# Reshaping a nanobody against BioCD

The starting design is a 119-residue nanobody resting on a largely helical face of BioCD, a bifunctional biotin biosynthesis protein from Methanobacteriales. The target sequence may represent just one domain. Every structure and binding outcome here comes from computer modeling, not from measurement.

Target sequence: MVHEHIKKSFDEGAEDYDKHRRAVIPHLDELYEVTADLAHCSPDKPRVLDLGAGTGLLTEYIFKKYPQADFTLMDLSGEMLAVARERFKGQSNFRYVQADYVEEDFGGNYDIVISSLSIHHLSHENKEFLYRKVYTHLNKGGIFINADEVRGSTNRAEGEYQRRHDENLESQNLTEEQKSIIYKRRKLDNPATLVVTFKWFDTIGFNDVDVFYKYYEYCVVAGRKG

Starting nanobody: QVQLQESGGGLVQAGGSLRLSCAASGTILSTYNTGWYRQAPGKQREWVAGILSSGITFYADFVKGRFTISRDNAKNTVFLQMNSLKPEDTAVYYCNRHPGLFDYGFDPWGKGTQVTVSS

Modelled complex:
Amino acid sequence: MVHEHIKKSFDEGAEDYDKHRRAVIPHLDELYEVTADLAHCSPDKPRVLDLGAGTGLLTEYIFKKYPQADFTLMDLSGEMLAVARERFKGQSNFRYVQADYVEEDFGGNYDIVISSLSIHHLSHENKEFLYRKVYTHLNKGGIFINADEVRGSTNRAEGEYQRRHDENLESQNLTEEQKSIIYKRRKLDNPATLVVTFKWFDTIGFNDVDVFYKYYEYCVVAGRKG
Amino acid sequence: QVQLQESGGGLVQAGGSLRLSCAASGTILSTYNTGWYRQAPGKQREWVAGILSSGITFYADFVKGRFTISRDNAKNTVFLQMNSLKPEDTAVYYCNRHPGLFDYGFDPWGKGTQVTVSS
């Protein structure tokens, strides 16, 4: 009997876990680099909340900038958070919360709130509720940054997003089974348009709202409190 | 057609050990990630452990140190070695191909295998 035991590098494990996500999302590193570049605030040791943190990949970009920050990673998936724990093994400034971030108490206020490729799954009502909850829990001068999918502003624009998505997916070294499940899951996505998103942010009271990166449907939207 | 069959459950005293098996047909498990999950009566199904196609392993906090996931490629089978069992480990245990890309498994859930830990 041959047991496949891997050397004890759990940093390698988290990167290995993420490899297919990197293949499916075009320019993922650029998306996250822009997010991290925007993530600056007055405190030298910010409180950071990652909503739908998954394996902690986006958080890692923030961690490189603020290694002494207090990080809270919230995700429904215990499996994803287990990968995140291994990614940040040995760090004492990380908290992992397995919860529905729409329902869960955020446990205080934050200087930086980030999310990636997660909020587009919510109903529009829960999106607006979540954005208001984020605003309420931002410290003055704090920033919310969402790196996510948006709906095209018109059916033609959405059609261009879908065409590009399909072309990219078909070019990847994935099994037909993997591609099939990705197509099925995408049909369940519920992204909002930028117009609707800006209206929510404005009504809630976010300042300096803008798009800082866009590659077809993938964009970085940010807003500040105060 | 992909089929995953769980076996190896049973009744065991607290402190005892069991080894669960997840045998696959219609797929090569080493091509995909595989996970073990469990569901106690009245509770939600929860992830226990996972093994990547590369062989790298991950564990839920509540079981780390007591359980070991492994794969035998020649038998196309993934195992869960369960040591130092506690009454709270009592559950039906399931395997599924671990998504790698997603939070959820590829396959419909099987019948699972019952583990009962008596005090």

Residues are numbered sequentially along each chain, not by an antibody scheme. In the binder's CDR1 loop, Tyr32 hydrogen-bonds to target Thr175 and Glu177. In CDR2, Leu52, Ile56 and Phe58 cover the target helix carrying Gly13, Asp16 and Tyr17. CDR3 stretches across target His20, Glu79, Ile181, Ile182 and Arg185, and its Arg97 forms a salt bridge with Glu177. The framework helps too, with Trp47 against target Gly78, Glu79 and Ala82, and Asp61 paired with target Arg85.

Each mutant carries replacements in the binder and is compared with the incumbent, the best design up to that point.

## 1. Positions 32, 57 and 103

What comes of changing tyrosine 32 to serine, threonine 57 to valine and aspartate 103 to glycine, one in each loop?

Result: The predicted effect is strongly negative. The mutant has no reliable modeled placement, so only the old contacts can be read. Tyr32 bonds to target Thr175 and Glu177, and Asp103 rests on target Ser77, while Thr57 has no consistent partner. Shortening two contacting side chains may cost their grip, but the blame cannot be divided.

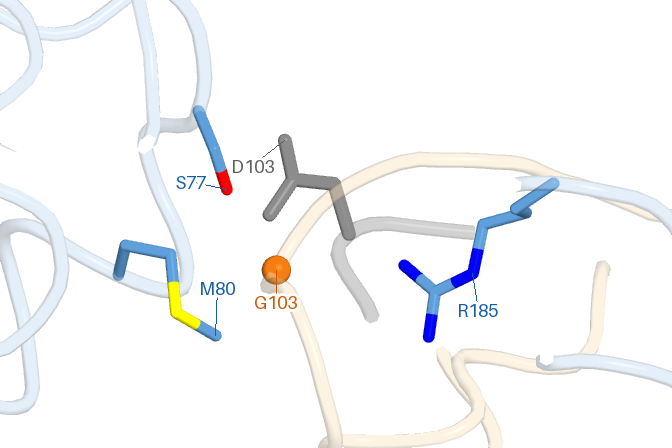
Aspartate 103 to glycine near target Ser77, Met80 and Arg185, with the old side chain gray, the new one orange and target residues blue. Here and below, any dashes link polar atoms that lie close in one sampled model; the text follows the consensus of the predictions, so the two can differ.

## 2. Position 101

How does the design respond to changing leucine 101 to aspartate, in CDR3?

Result: The predicted effect is negative, and large. Leucine lies against target His20, Arg21 and Ile182. Aspartate forms a salt bridge with Arg21 but leaves the other two, and the binder shifts, gaining a bond from its Gly105 backbone to target Arg185. The new charge pair apparently cannot repay the lost nonpolar packing.

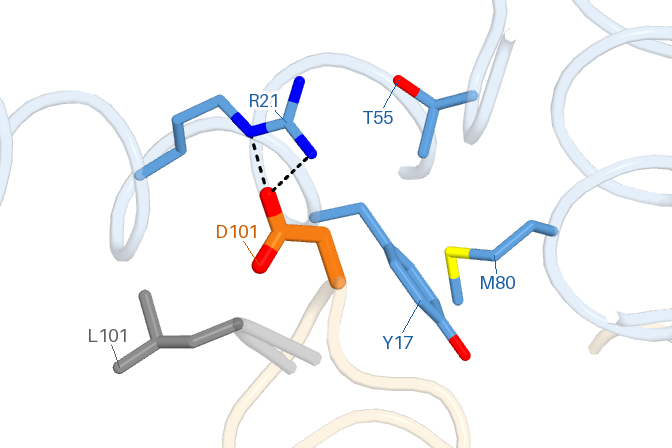
Leucine 101 to aspartate, with the old binder laid onto the new pose, near target Tyr17, Arg21, Thr55 and Met80.

## 3. Positions 32, 53 and 59

What if CDR1 changes tyrosine 32 to proline, while CDR2 changes serine 53 to arginine and tyrosine 59 to leucine?

Result: A strongly negative effect is predicted, and the model cannot place the binder with confidence. Proline cannot reproduce tyrosine's hydrogen bonds to target Thr175 and Glu177. Ser53 only grazes target Lys19, where arginine could bring like charges together, and Tyr59 merely brushes target Ala82. Both mutants lacking Tyr32 fare badly, though neither isolates it.

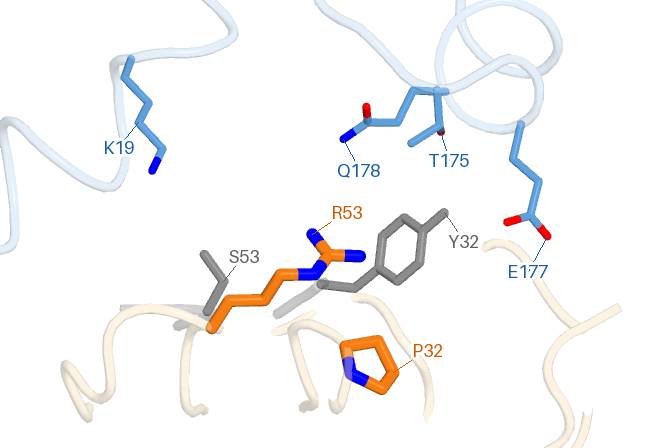
Serine 53 to arginine and tyrosine 32 to proline, laid onto the earlier pose, near target Lys19, Thr175, Glu177 and Gln178.

## 4. Positions 31, 99 and 100

What follows from threonine 31 to aspartate in CDR1, with proline 99 to leucine and glycine 100 to proline in CDR3?

Result: The predicted effect is positive, and this mutant becomes the incumbent. All three positions previously make little or no contact. Now Leu99 packs against target Gln178, Ile181 and Ile182, Pro100 meets target His20, and the backbone of Asp31 bonds to Gln178. Leucine suits the greasy isoleucine pair, and proline may stiffen the loop, but no replacement can claim the gain alone.

Elsewhere, binder Thr27 and Asn33 gain hydrogen bonds to target Glu177 and Tyr17, respectively, and Tyr32 reaches Ile181. Binder Tyr32 gives up its bond to Thr175, Ser54 its bond to Asp16, and Asp61 its packing against Arg85.

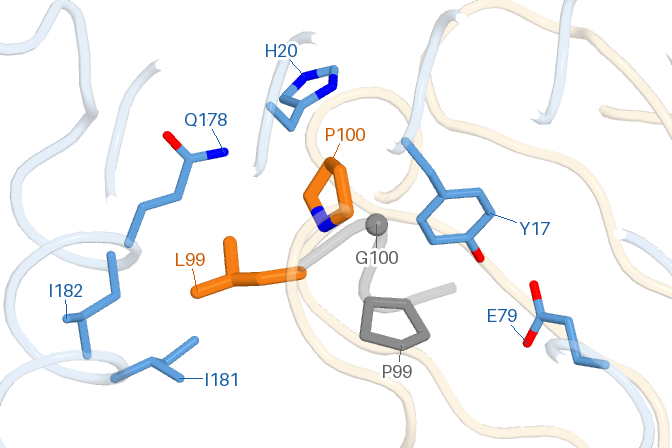
Proline 99 to leucine and glycine 100 to proline among target Tyr17, His20, Glu79, Gln178, Ile181 and Ile182.

## 5. Positions 31, 57 and 58

How do aspartate 31 to tyrosine, threonine 57 to phenylalanine and phenylalanine 58 to leucine fare together?

Result: The predicted effect is sharply negative. Tyr31 keeps the backbone bond to target Gln178 and adds packing on Thr175, while Phe57 finds no lasting partner. Leu58 retains target Phe10 and Val83 but trades Gly13 for Glu79. Losing a flat ring against that glycine may hurt, though the contacts hardly explain so large a drop.

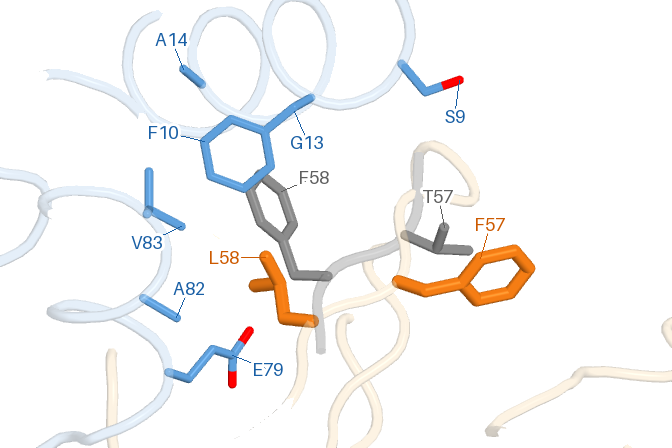
Phenylalanine 58 to leucine and threonine 57 to phenylalanine near target Phe10, Gly13, Glu79 and Val83.

## 6. Position 102

What does phenylalanine 102 to valine do in CDR3?

Result: Here the predicted effect is negative. Phenylalanine spans target Ile182 and Arg185, whereas valine reaches only the arginine. Binder Leu101 picks up target His20, but that seems too little to offset the smaller side chain's poorer coverage.

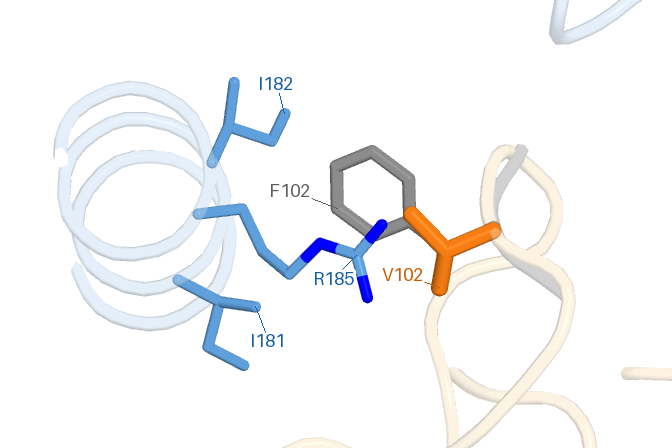
Phenylalanine 102 to valine beside target Ile181, Ile182 and Arg185.

## 7. Positions 27, 56 and 106

What happens with threonine 27 to tyrosine, isoleucine 56 to leucine and phenylalanine 106 to leucine, spread over the three loops?

Result: The prediction is a large negative effect, with no dependable pose. In the incumbent, Thr27 bonds to target Glu177, Ile56 covers target Glu12 and Gly13, and Phe106 lies along target Ile181, Lys184 and Arg185. The leucines preserve nonpolar character but alter shape, and tyrosine adds bulk. Any of these could disturb the fit.

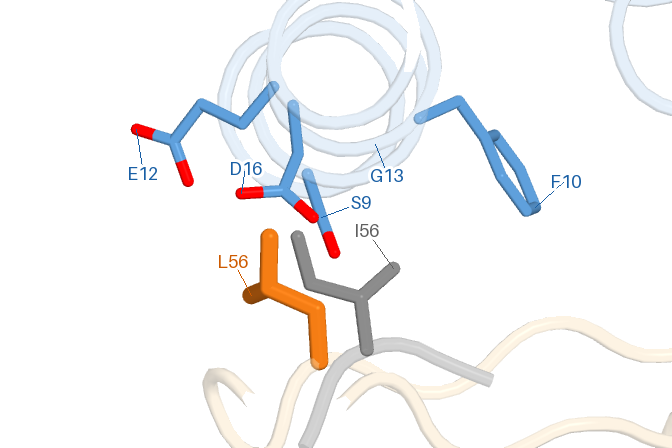
Isoleucine 56 to leucine near target Phe10, Glu12, Gly13 and Asp16.

## 8. Positions 59, 99 and 101

Where does tyrosine 59 to tryptophan lead when combined with leucine 99 to proline and leucine 101 to tyrosine?

Result: The combination has a negative predicted effect. Trp59 reaches target Ile6 and Phe10. Tyr101 adds target His20, Leu174 and Ile182 to leucine's Val24 contact, and binder His98 gains packing on Tyr17 and Glu79. Pro99, however, keeps only target Ile181, releasing Gln178 and Ile182. That loss may outweigh the additions, although it is not tested separately.

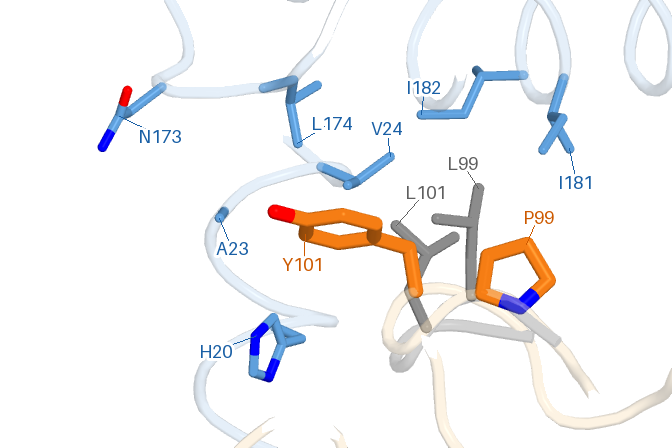
Leucine 101 to tyrosine and leucine 99 to proline near target His20, Val24, Leu174, Ile181 and Ile182.

## 9. Position 58

What is the effect of phenylalanine 58 to tryptophan, in CDR2?

Result: It is predicted to be negative. Tryptophan keeps target Phe10, Gly13 and Val83 and adds Tyr17 and Glu79, but over in CDR3, Phe102 loses target Arg185. The larger ring may change how the whole binder sits, so extra local contact need not mean a better fit.

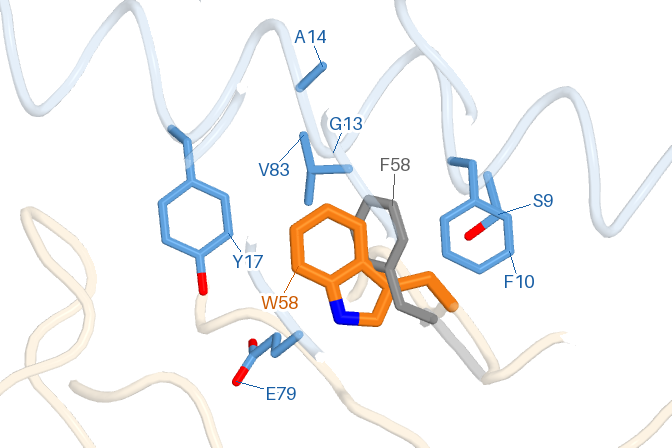
Phenylalanine 58 to tryptophan among target Phe10, Gly13, Tyr17, Glu79 and Val83.

## 10. Position 27

How does CDR1 take to changing threonine 27 to arginine?

Result: The model predicts a negative effect. A salt bridge and packing replace threonine's hydrogen bond to target Glu177. Binder Asp61 and Leu101 gain packing on Arg85 and His20, but Asn33 loses its bond to target Tyr17. Since binder Arg97 already pairs with Glu177, another long, flexible cation may offer little.

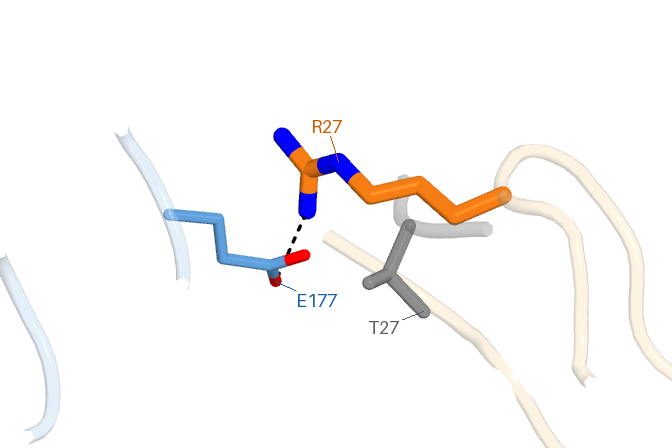
Threonine 27 to arginine beside target Glu177.

## 11. Position 31

What about aspartate 31 to asparagine, which removes a charge from CDR1?

Result: The predicted effect is neutral, so the incumbent stays. Both residues bond to target Gln178 through their backbone, which probably explains why the charge matters little. Binder Leu101 also gains contact with target His20, without evident benefit.

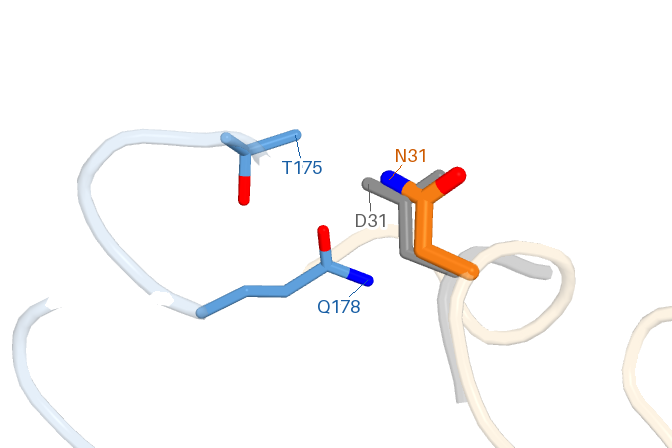
Aspartate 31 to asparagine near target Thr175 and Gln178.

## 12. Position 104

What comes of tyrosine 104 to tryptophan, in CDR3?

Result: The predicted effect is negligible, and Tyr104 is retained. Tyrosine both packs against and hydrogen-bonds to target Arg185, while tryptophan only packs. Aromatic rings lie well against arginine, so either the packing matters more or the broader ring compensates for the missing bond.

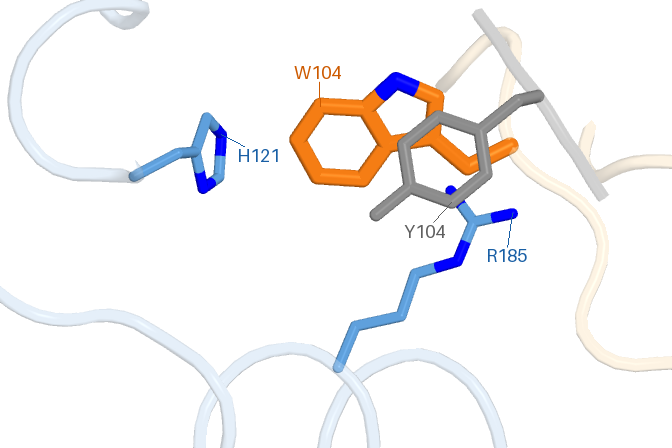
Tyrosine 104 to tryptophan near target His121 and Arg185.

## 13. Positions 27, 52 and 106

How does the binder handle threonine 27 to asparagine, leucine 52 to threonine and phenylalanine 106 to serine?

Result: Together they have a negative predicted effect. Asn27 preserves the bond to target Glu177, but Thr52 only skims target Asp16 and Tyr17, and Ser106 scarcely reaches target Ile181 and Arg185. Binder Asp31 also loses its bond to Gln178. Asn33 gains packing on Tyr17 and Ser54 rebonds to Asp16, yet these apparently cannot make up for the thinner nonpolar cover.

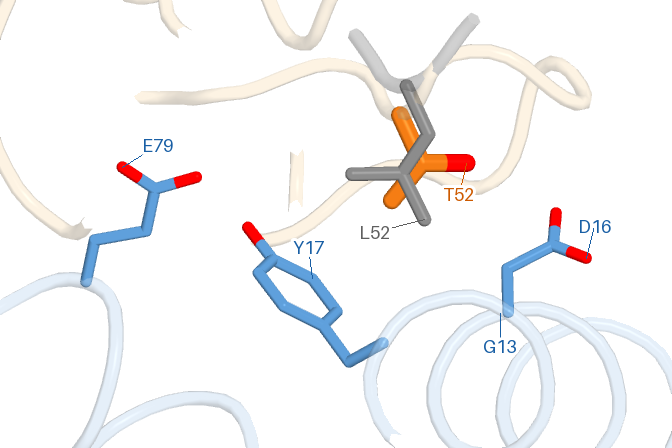
Leucine 52 to threonine near target Gly13, Asp16, Tyr17 and Glu79.

## 14. Positions 54, 58 and 101

What if CDR2 changes serine 54 to glycine and phenylalanine 58 to aspartate, while CDR3 changes leucine 101 to serine?

Result: The predicted effect is heavily negative, and no convincing pose emerges. Ser54 has only a glancing contact with target Asp16 to lose. Phe58 covers target Phe10, Gly13 and Val83, and Leu101 meets target Val24, so putting small polar residues at those two nonpolar sites is the likelier cause.

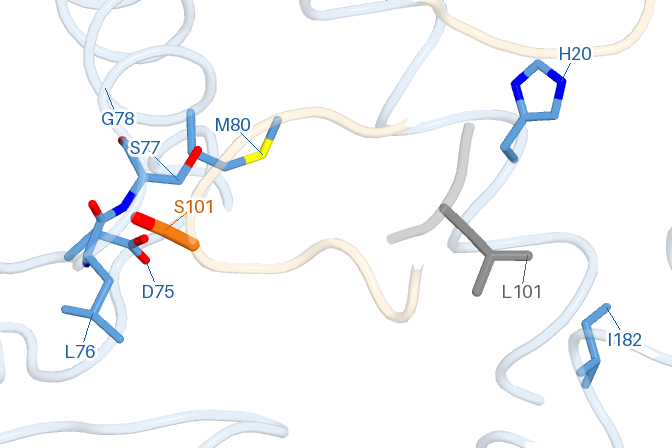
Leucine 101 to serine, laid onto the earlier pose, near target His20, Ser77, Met80 and Ile182.

## 15. Positions 57, 58 and 102

What results from combining threonine 57 to glycine, phenylalanine 58 to tryptophan and phenylalanine 102 to valine?

Result: A large negative effect is predicted. Trp58 adds target Tyr17 and Glu86, and Leu101 gains His20, but Val102 leaves target Ile182 and Arg185 and only brushes Met80. Gly57 loses threonine's faint touch on target Phe10 and may loosen CDR2. The tryptophan and valine are each unfavorable alone, so their costs may accumulate.

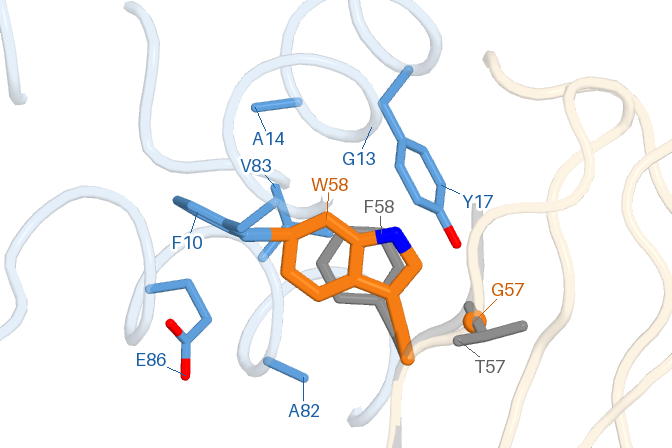
Phenylalanine 58 to tryptophan and threonine 57 to glycine near target Phe10, Gly13, Tyr17, Val83 and Glu86.

## 16. Positions 56, 99 and 104

How do isoleucine 56 to aspartate, leucine 99 to serine and tyrosine 104 to phenylalanine work together?

Result: Their predicted effect is strongly negative, and the binder's position is uncertain. Asp56 would put a negative charge where isoleucine meets target Glu12. Serine lacks leucine's greasy surface for target Ile181 and Ile182. Phe104 lacks the hydroxyl for bonding to target Arg185, perhaps the lesser problem, since tryptophan manages without that bond.

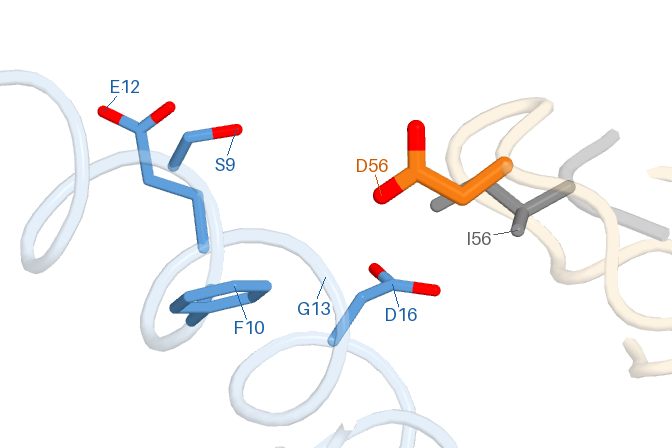
Isoleucine 56 to aspartate near target Phe10, Glu12, Gly13 and Asp16.

## 17. Position 58

What happens on changing phenylalanine 58 to tyrosine, in CDR2?

Result: The predicted effect is positive, making this the incumbent. Tyrosine stays against target Gly13 and Val83, exchanges Phe10 for Asp11, Ala82 and Glu86, and hydrogen-bonds to Asp11 and the backbone of Gly13 and Ala14. Binder Leu101 gains Ile182, while Leu52 releases Asp16. The hydroxyl seems to add polar anchoring without tryptophan's bulk.

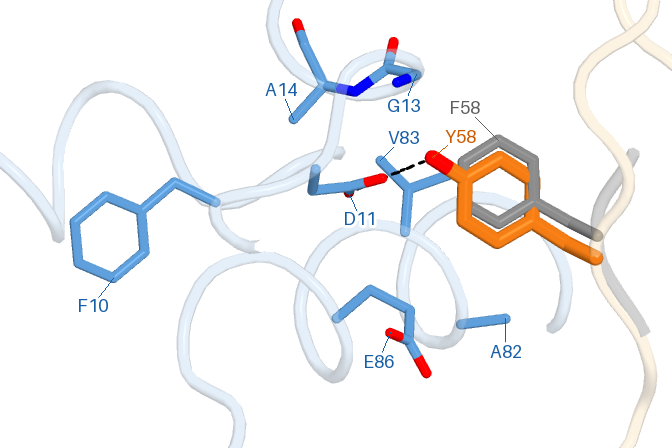
Phenylalanine 58 to tyrosine among target Asp11, Gly13, Ala14, Ala82, Val83 and Glu86.

## The final design

The best design is mutant 17, carrying threonine 31 to aspartate, phenylalanine 58 to tyrosine, proline 99 to leucine and glycine 100 to proline. It is predicted to be far better than the start, although confidence in its modeled interface is only moderate.

Final nanobody: QVQLQESGGGLVQAGGSLRLSCAASGTILSDYNTGWYRQAPGKQREWVAGILSSGITYYADFVKGRFTISRDNAKNTVFLQMNSLKPEDTAVYYCNRHLPLFDYGFDPWGKGTQVTVSS

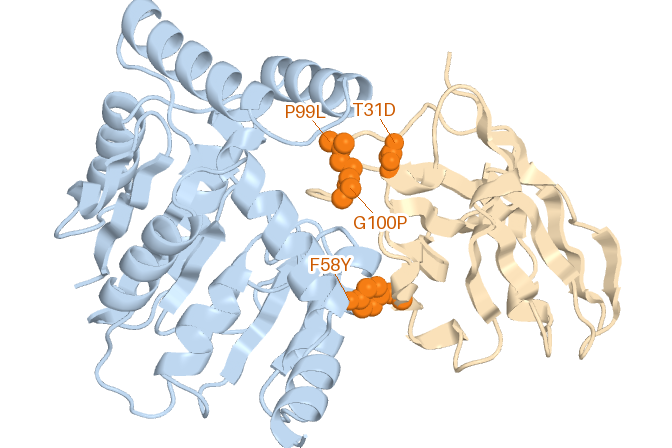
The whole final complex, with the target pale blue, the binder pale orange and side chains that differ from the start as orange spheres.

## What this target wants

The predictions favor tyrosine at binder position 58, where a modest ring packs between target Gly13 and Val83 and can also form hydrogen bonds. Nearby, the preferred models keep nonpolar Leu52 and Ile56 against the Gly13 helix. In CDR3, they favor Leu99, Pro100 and Leu101 across target His20, Val24, Ile181 and Ile182, with an aromatic residue at 104 against Arg185. Phenylalanine is preferred to valine at 102, although it is not among the final model's main contacts.

Polar contacts complete the modeled interface: binder Thr27, Tyr32 and Arg97 engage target Glu177, Asn33 meets Tyr17, His98 meets Glu79, and Asp61 meets Arg85. Position 31 acts through its backbone and accepts aspartate or asparagine.

The predictions argue against tryptophan at 58 and against chasing salt bridges with arginine at 27 or aspartate at 101. More tentatively, because the evidence comes from combined replacements, they discourage removing Tyr32 or putting small polar residues at 52, 56, 58, 99 or 106.